Interviewer: The target is a GNAT family protein from an unclassified Curtobacterium.

Its sequence is: MSAPRWGRLPGGLRDLTAADGVAIAAAYRDDEICRWLPVPRGLPPEAYGAWADEAAALRASGDGLRLAIEWAGGLAGSIEVRRVDRRARSCELSYWSVPGRRRTGGTAAAVRTLADHLVTSAEFRRVELRIAPGNAASLALARRAGFVPEGTLRRAGFLGDGSVVDLTVWSRTDRDVGR

The starting minibinder is: MREVKVRVYRNSDGDLWAVVGTMFIKLGNIDFPLPNPVTIEDLEKALKKAEEKGNEEAVRGLKEVIERAREVERR

Folding the sequences together gives this model.
Amino acid sequence: MSAPRWGRLPGGLRDLTAADGVAIAAAYRDDEICRWLPVPRGLPPEAYGAWADEAAALRASGDGLRLAIEWAGGLAGSIEVRRVDRRARSCELSYWSVPGRRRTGGTAAAVRTLADHLVTSAEFRRVELRIAPGNAASLALARRAGFVPEGTLRRAGFLGDGSVVDLTVWSRTDRDVGR
Amino acid sequence: MREVKVRVYRNSDGDLWAVVGTMFIKLGNIDFPLPNPVTIEDLEKALKKAEEKGNEEAVRGLKEVIERAREVERR
Repeated sequence: MSAPRWGRLPGGLRDLTAADGVAIAAAYRDDEICRWLPVPRGLPPEAYGAWADEAAALRASGDGLRLAIEWAGGLAGSIEVRRVDRRARSCELSYWSVPGRRRTGGTAAAVRTLADHLVTSAEFRRVELRIAPGNAASLALARRAGFVPEGTLRRAGFLGDGSVVDLTVWSRTDRDVGR
Repeated sequence: MREVKVRVYRNSDGDLWAVVGTMFIKLGNIDFPLPNPVTIEDLEKALKKAEEKGNEEAVRGLKEVIERAREVERR
């Protein structure tokens, strides 16, 4: 049975699994992650593990990806592919880094590598990031990963505390690769 | 037809959460016991109890979990 149109994932990226539950639990207690992402805090590791273990089924369905960023034998962060539109051949990335790995540049490299893979090997035309204007670290990541700003969606997002915010839209497309 | 089962977990604040498909769904502070995992039938019984107790957060969450579980069942 062949995978849907994802292609072979780049090195250092793999599906989340139940074994990642402890690391995800620790990450989702981090104030910075929970500030920007509307994720549940304080669940036991097995809850996050059960959720993570759905990643392979998600990939098989073609509706998205939930990936671990591996570095030095551990979980350095995660990238989710969502808002998959098979007709438009577009999707959105969301990501986070574990607290001890934020200053390594590894997440930006992983995001760029995955975005380029998606628009070359996985039949997408367009990959988006949607970033709250106050999230300076993520805005810097978007620039470093070679994404182009396109504008602002008014009142389009929710922060971890439930507040409604604008989202800046950034893209990388099939026309950007090889430049 | 396969019976869909949903796992539920309590967080450090005492709120109950369901994992269904690829989603976390908050059920809130439910003050009566649930099996774990729960079937759709168990969830429907829990919904009736939440309605009787006036627990509006649980009612909203249970309705959403039932909806998502039925989507999983149909796919």

Designer: Every structure and outcome here is a computed prediction, not a laboratory measurement.

Interviewer: How would you categorise the first trial, Y9T with G21N in the binder: affinity-enhancing, reducing or neutral?

Designer: Affinity-reducing, by prediction, so the start remains the baseline. Binder Y9, on the first strand, lies against target P44, E46 and A47. The smaller threonine picks up L43 but loses E46, while the loop replacement G21N gives up a faint touch on target E54. Losing the ring may be the cost, though either replacement could contribute.

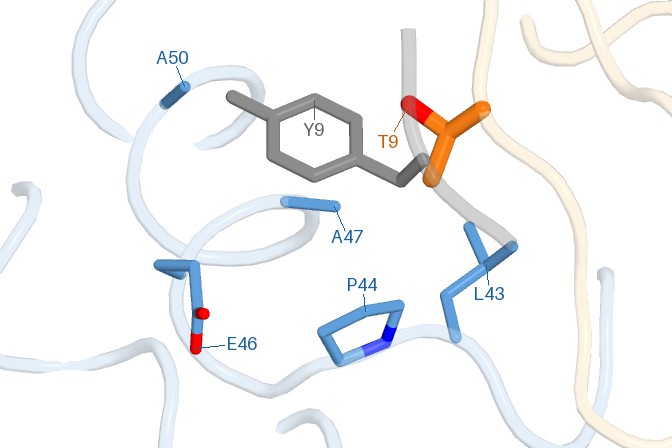
Binder Y9T near target P44, E46 and A47, with the old side chain gray, the new one orange and target residues blue. Throughout, dashed lines are the polar contacts of just the one model drawn; a bond that most other predictions lack is treated as absent in the text.

Interviewer: Does F24K do anything to binding at all?

Designer: Yes, it greatly weakens predicted binding. Binder F24, on the third strand, nestles among target P40, L43, Y48 and W51. With lysine, the binder cannot be placed reliably, probably because this hydrophobic patch offers nothing to compensate for burying a charge.

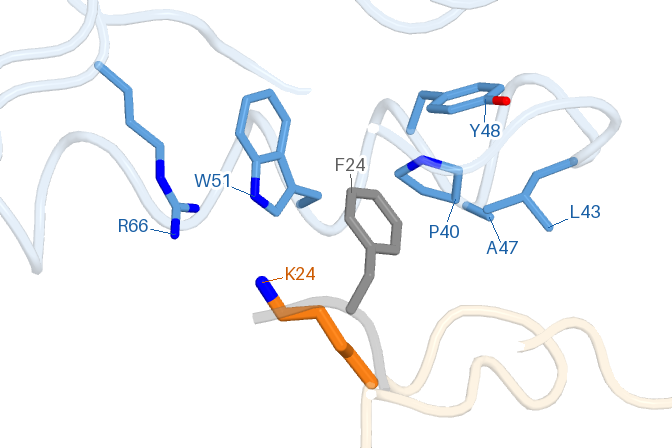
Binder F24K beside target P40, L43, Y48 and W51.

Interviewer: Do S12D and T22D reduce how well the binder holds on?

Designer: No, the predicted hold becomes firmer, and both loop replacements enter the baseline. Binder D12 keeps the backbone hydrogen bond to target G42, rests against it and adds a salt bridge to target R29. Binder D22 retains a backbone bond to target W51 but here loses threonine's contacts with R66 and L58. The new charge pair is a plausible cause, though it is not isolated.

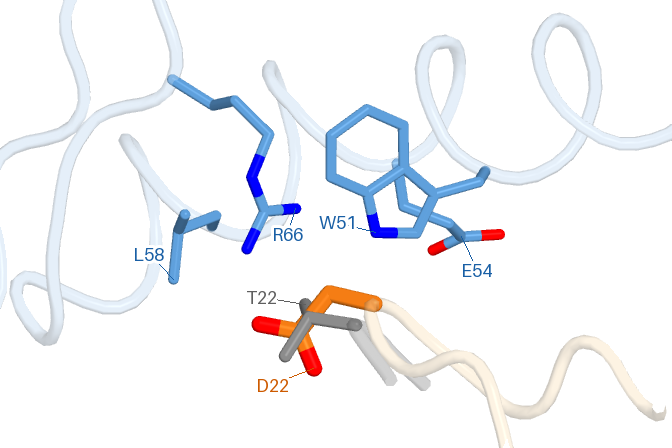
Binder T22D with target W51, E54, L58 and R66.

Interviewer: Is Y9L with N11D bad news for binding?

Designer: Yes, predicted binding suffers badly, and no dependable arrangement emerges. In the baseline, binder N11 on the first strand hydrogen-bonds to the backbone of target R41 and touches G42 and L43. Aspartate lacks the amide's hydrogen bond donor, which may matter, but the binder loses its Y9 ring at the same time.

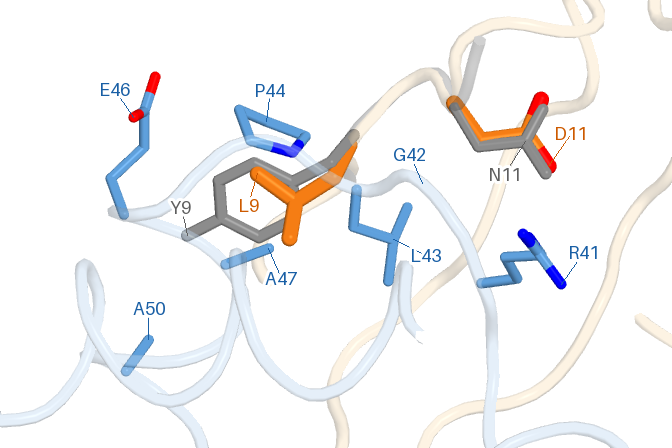
Binder Y9L and N11D, laid onto the earlier pose, near target R41, G42, L43, P44 and A47.

Interviewer: Which category fits P35N with V72L?

Designer: Affinity-enhancing in the prediction, so both are carried forward. Binder position 35 is in a loop and 72 is in the second helix. Neither makes lasting contact with the target before or after, so the contacts do not explain the gain.

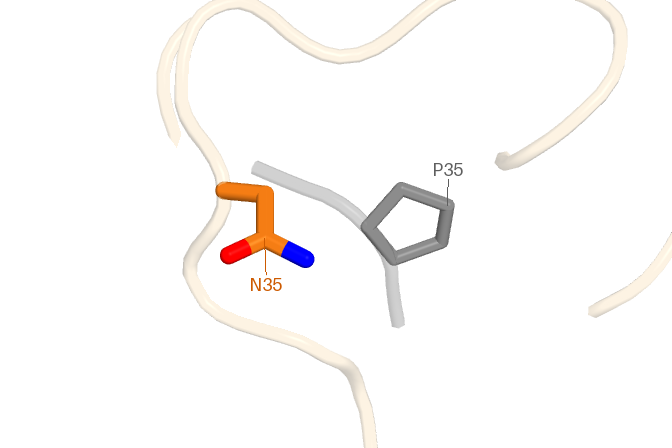
Binder P35N, with the old binder laid onto the new pose and no target residue close enough to draw.

Interviewer: Does D12F have any effect on binding?

Designer: Yes, it is predicted to weaken it. Phenylalanine keeps the backbone bond to target G42 and leans on R41, but the salt bridge to target R29 disappears. A new bridge from binder R2 to target E54 evidently does not compensate. This suggests that the negative charge at binder position 12 is useful.

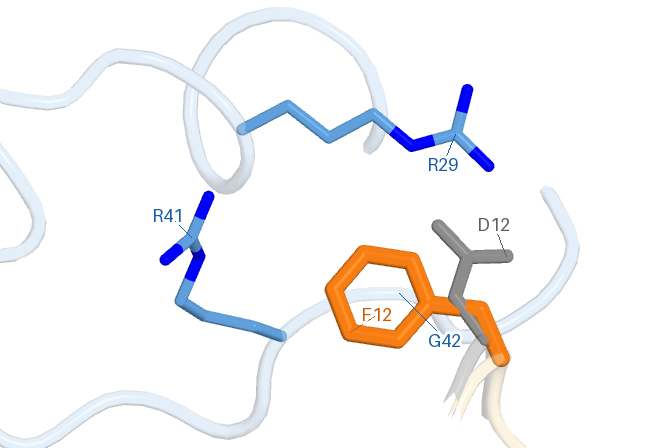
Binder D12F beside target R29, R41 and G42.

Interviewer: Does Y9A loosen the binder's hold?

Designer: Yes, the modelled hold is reduced. Alanine still reaches target P44, but no longer E46 or A47 in the adjoining helix. As this replacement comes alone, it supports the idea that the tyrosine's broad ring is valuable for covering that surface.

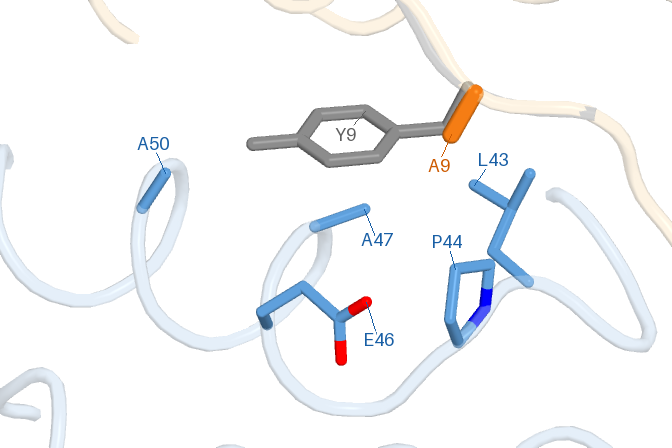
Binder Y9A facing target P44, E46 and A47.

Interviewer: Plainly put, is V19L bad news?

Designer: No, good news: predicted binding rises, and L19 joins the baseline. On the binder's second strand, valine and leucine both meet target A50 and W51, but the longer leucine may fill the space better. Elsewhere, binder R2 gains a salt bridge to target E54, binder D22 settles against target R66, and binder F24 reaches target A47.

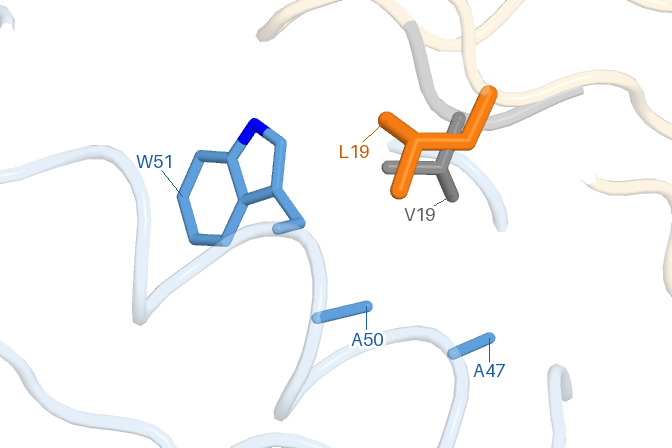
Binder V19L with target A47, A50 and W51.

Interviewer: How would you categorise R7L with D22K?

Designer: About affinity-neutral, as computed, so the baseline stays. Binder R7, on the first strand, has no stable partner, and leucine only grazes target A50. Binder D22 has a salt bridge to target R66 in the current baseline. Lysine loses it but keeps the backbone bonds to target W51 and R66, and lies along E54, A57 and L58. Binder R2 also loses its bridge, so gains and losses may cancel.

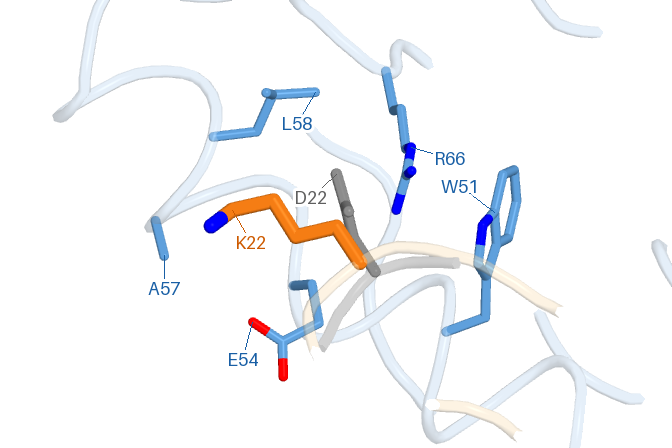
Binder D22K among target W51, E54, A57, L58 and R66.

Interviewer: Do N11Y and D22F do anything to binding?

Designer: Yes, they sharply weaken it in the prediction, leaving no trustworthy pose. Tyrosine may be too bulky where binder N11 meets the backbone of target R41, and phenylalanine cannot replace the charge pairing with target R66. The two effects cannot be separated here.

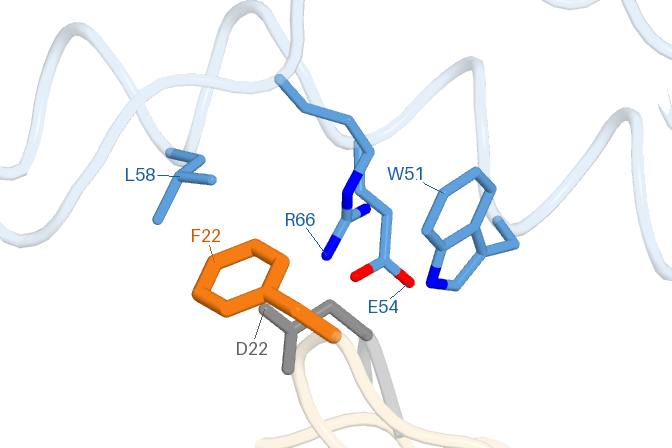
Binder D22F near target W51, L58 and R66.

Interviewer: Does R10L with L19Y reduce the hold on the target?

Designer: Yes, the expected hold is reduced. Binder position 10, on the first strand, only brushes the target loop either way. Binder Y19 keeps target W51 and hydrogen-bonds to E54, but leaves A50. Binder D22 loses its backbone bonds and R2 its salt bridge, so the large ring may be displacing neighbouring contacts.

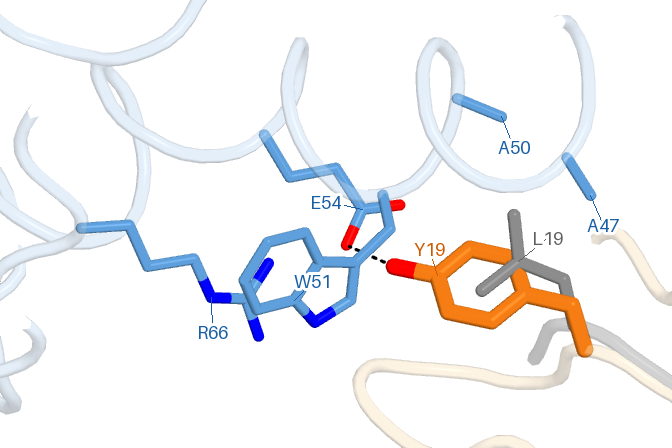
Binder L19Y beside target A50, W51 and E54.

Interviewer: Is Y9R with D12S bad news for binding?

Designer: Yes, computed binding suffers greatly, and the binder shifts position. Binder R9 touches target L43 and A47 but misses P44 and E46, while serine forfeits the bridge to target R29. Binder N11 slips from target G42 and L43 toward R41, and binder W17 reaches target P38 and V39. Plausibly, two anchors are weakened at once.

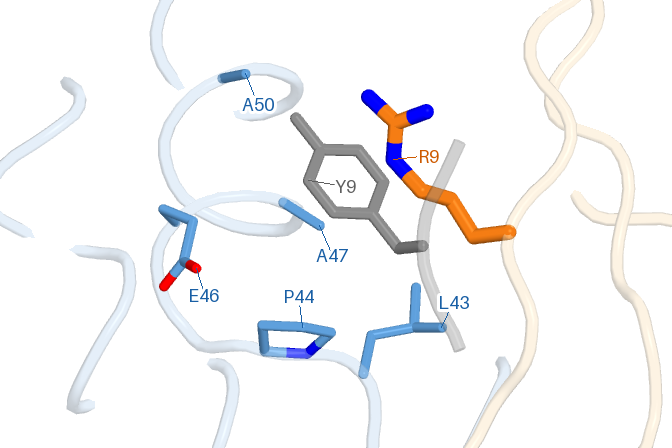
Binder Y9R with target L43, P44, E46 and A47.

Interviewer: Is R10Q with D22V enhancing, reducing or neutral?

Designer: Roughly neutral for predicted affinity, and neither is kept. Binder Q10 merely skims target G42, L43 and P44. Binder V22 loses the salt bridge to target R66 yet preserves the backbone bonds to W51 and R66, suggesting that the main chain matters more here. The bridge from binder R2 also goes, at little apparent cost.

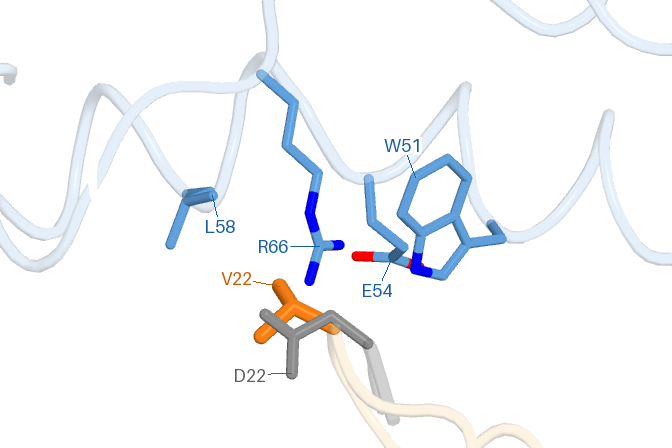
Binder D22V near target W51 and R66.

Interviewer: Does W17F with L19I change binding at all?

Designer: Yes, it weakens predicted binding a great deal. On the binder's second strand, F17 touches target P40 and L43 as tryptophan does, while I19 keeps target W51 and trades A50 for A47. The contacts gained elsewhere with V19L vanish. A smaller ring or branching nearer the backbone may spoil the fit, but these modest changes hardly explain so large a drop.

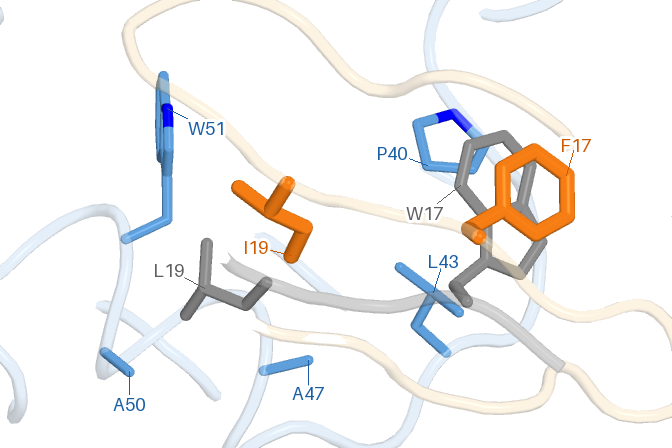
Binder W17F and L19I against target P40, L43, A47, A50 and W51.

Interviewer: Do N11E and D22H lessen the binder's grip?

Designer: Yes, the modelled grip is reduced. Binder E11 loses the hydrogen bond to the backbone of target R41 and scarcely meets that loop. Binder H22 keeps its backbone bonds and touches target L58, though the salt bridges to target R66 and E54 go. Since those also go in the neutral trials, position 11 is the likelier cause.

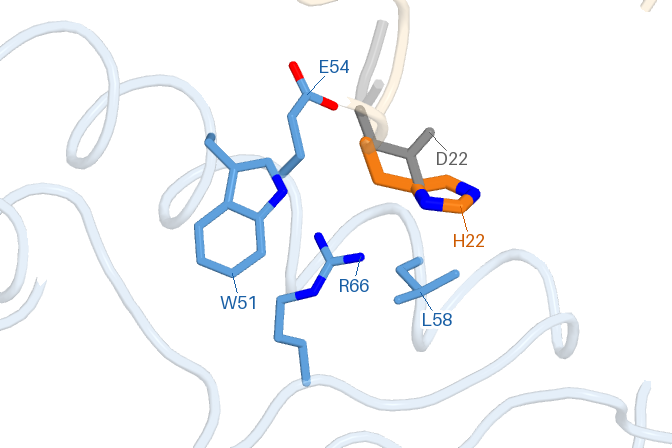
Binder D22H with target W51, L58 and R66.

Interviewer: Frankly, is F24I bad news?

Designer: Yes, predicted binding suffers. Isoleucine still meets target P40, L43 and W51 but falls short of A47 and Y48. Binder R2 loses its bridge, and binder D22 no longer presses on target R66. Being hydrophobic seems insufficient at position 24 without the ring's reach.

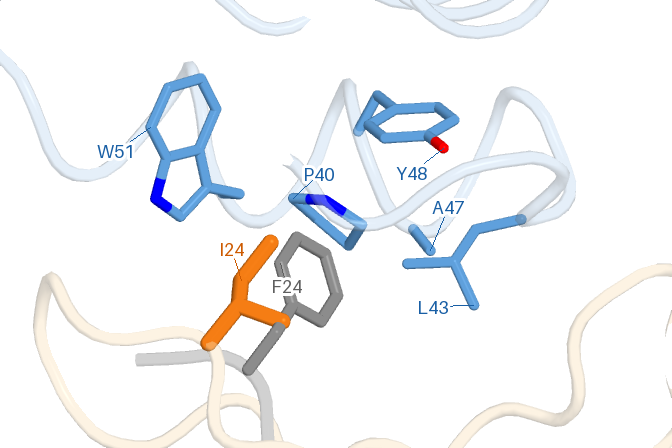
Binder F24I among target P40, L43, A47, Y48 and W51.

Interviewer: And how would you categorise D12T with F24V?

Designer: Strongly affinity-reducing, by prediction. Binder T12 keeps the backbone bond to target G42 but loses R29, and binder V24 reaches only target P40 and W51. Binder Y9 and L19 also let go of target E46 and A50, respectively. A new salt bridge from binder R75 to target D63 does not rescue it. Both replacements probably contribute, given the single replacements at these positions.

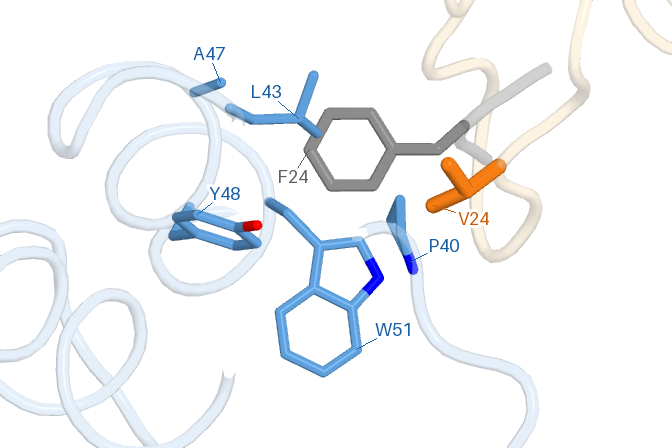
Binder F24V beside target P40, L43, Y48 and W51.

Interviewer: Which design ranks best overall?

Designer: The one carrying S12D, V19L, T22D, P35N and V72L, which is predicted to bind far better than the start.

Its sequence is: MREVKVRVYRNDDGDLWALVGDMFIKLGNIDFPLNNPVTIEDLEKALKKAEEKGNEEAVRGLKEVIERARELERR

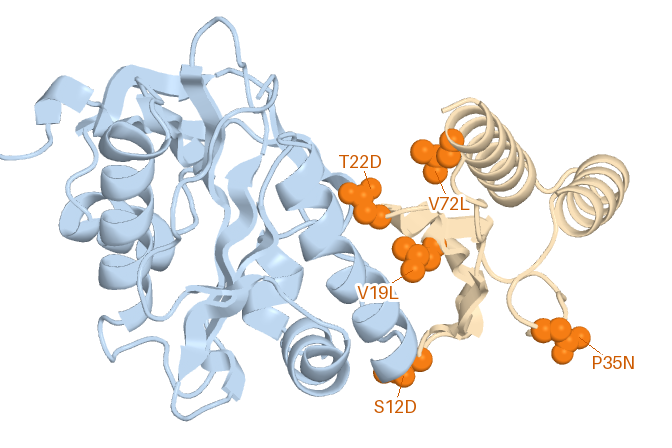
The whole final complex, with the target pale blue, the binder pale orange and side chains that differ from the start as orange spheres.

Interviewer: What does this target want from a binder?

Designer: The predictions favor well-fitted hydrophobic cover over the target's P40 to P44 loop and the following helix. That means binder F24 reaching target Y48 and W51, binder Y9 across target P44, E46 and A47, and binder L19 against target A50 and W51. Binder W17 covers target P40 and L43, though it is never changed alone.

Alongside that core, they favor a small amide at binder position 11 for the backbone of target R41, and aspartate at binder position 12 for target R29. Binder position 22 appears to work mainly through its backbone and accepts several side chains. Binder N35 and L72 help as a pair for reasons that remain unclear.

The predictions argue against charging or shrinking binder F24, trimming Y9, or removing the charge of D12. With less certainty, because those replacements come in pairs, they also disfavor an acidic or bulky residue at position 11 and tyrosine or isoleucine at position 19.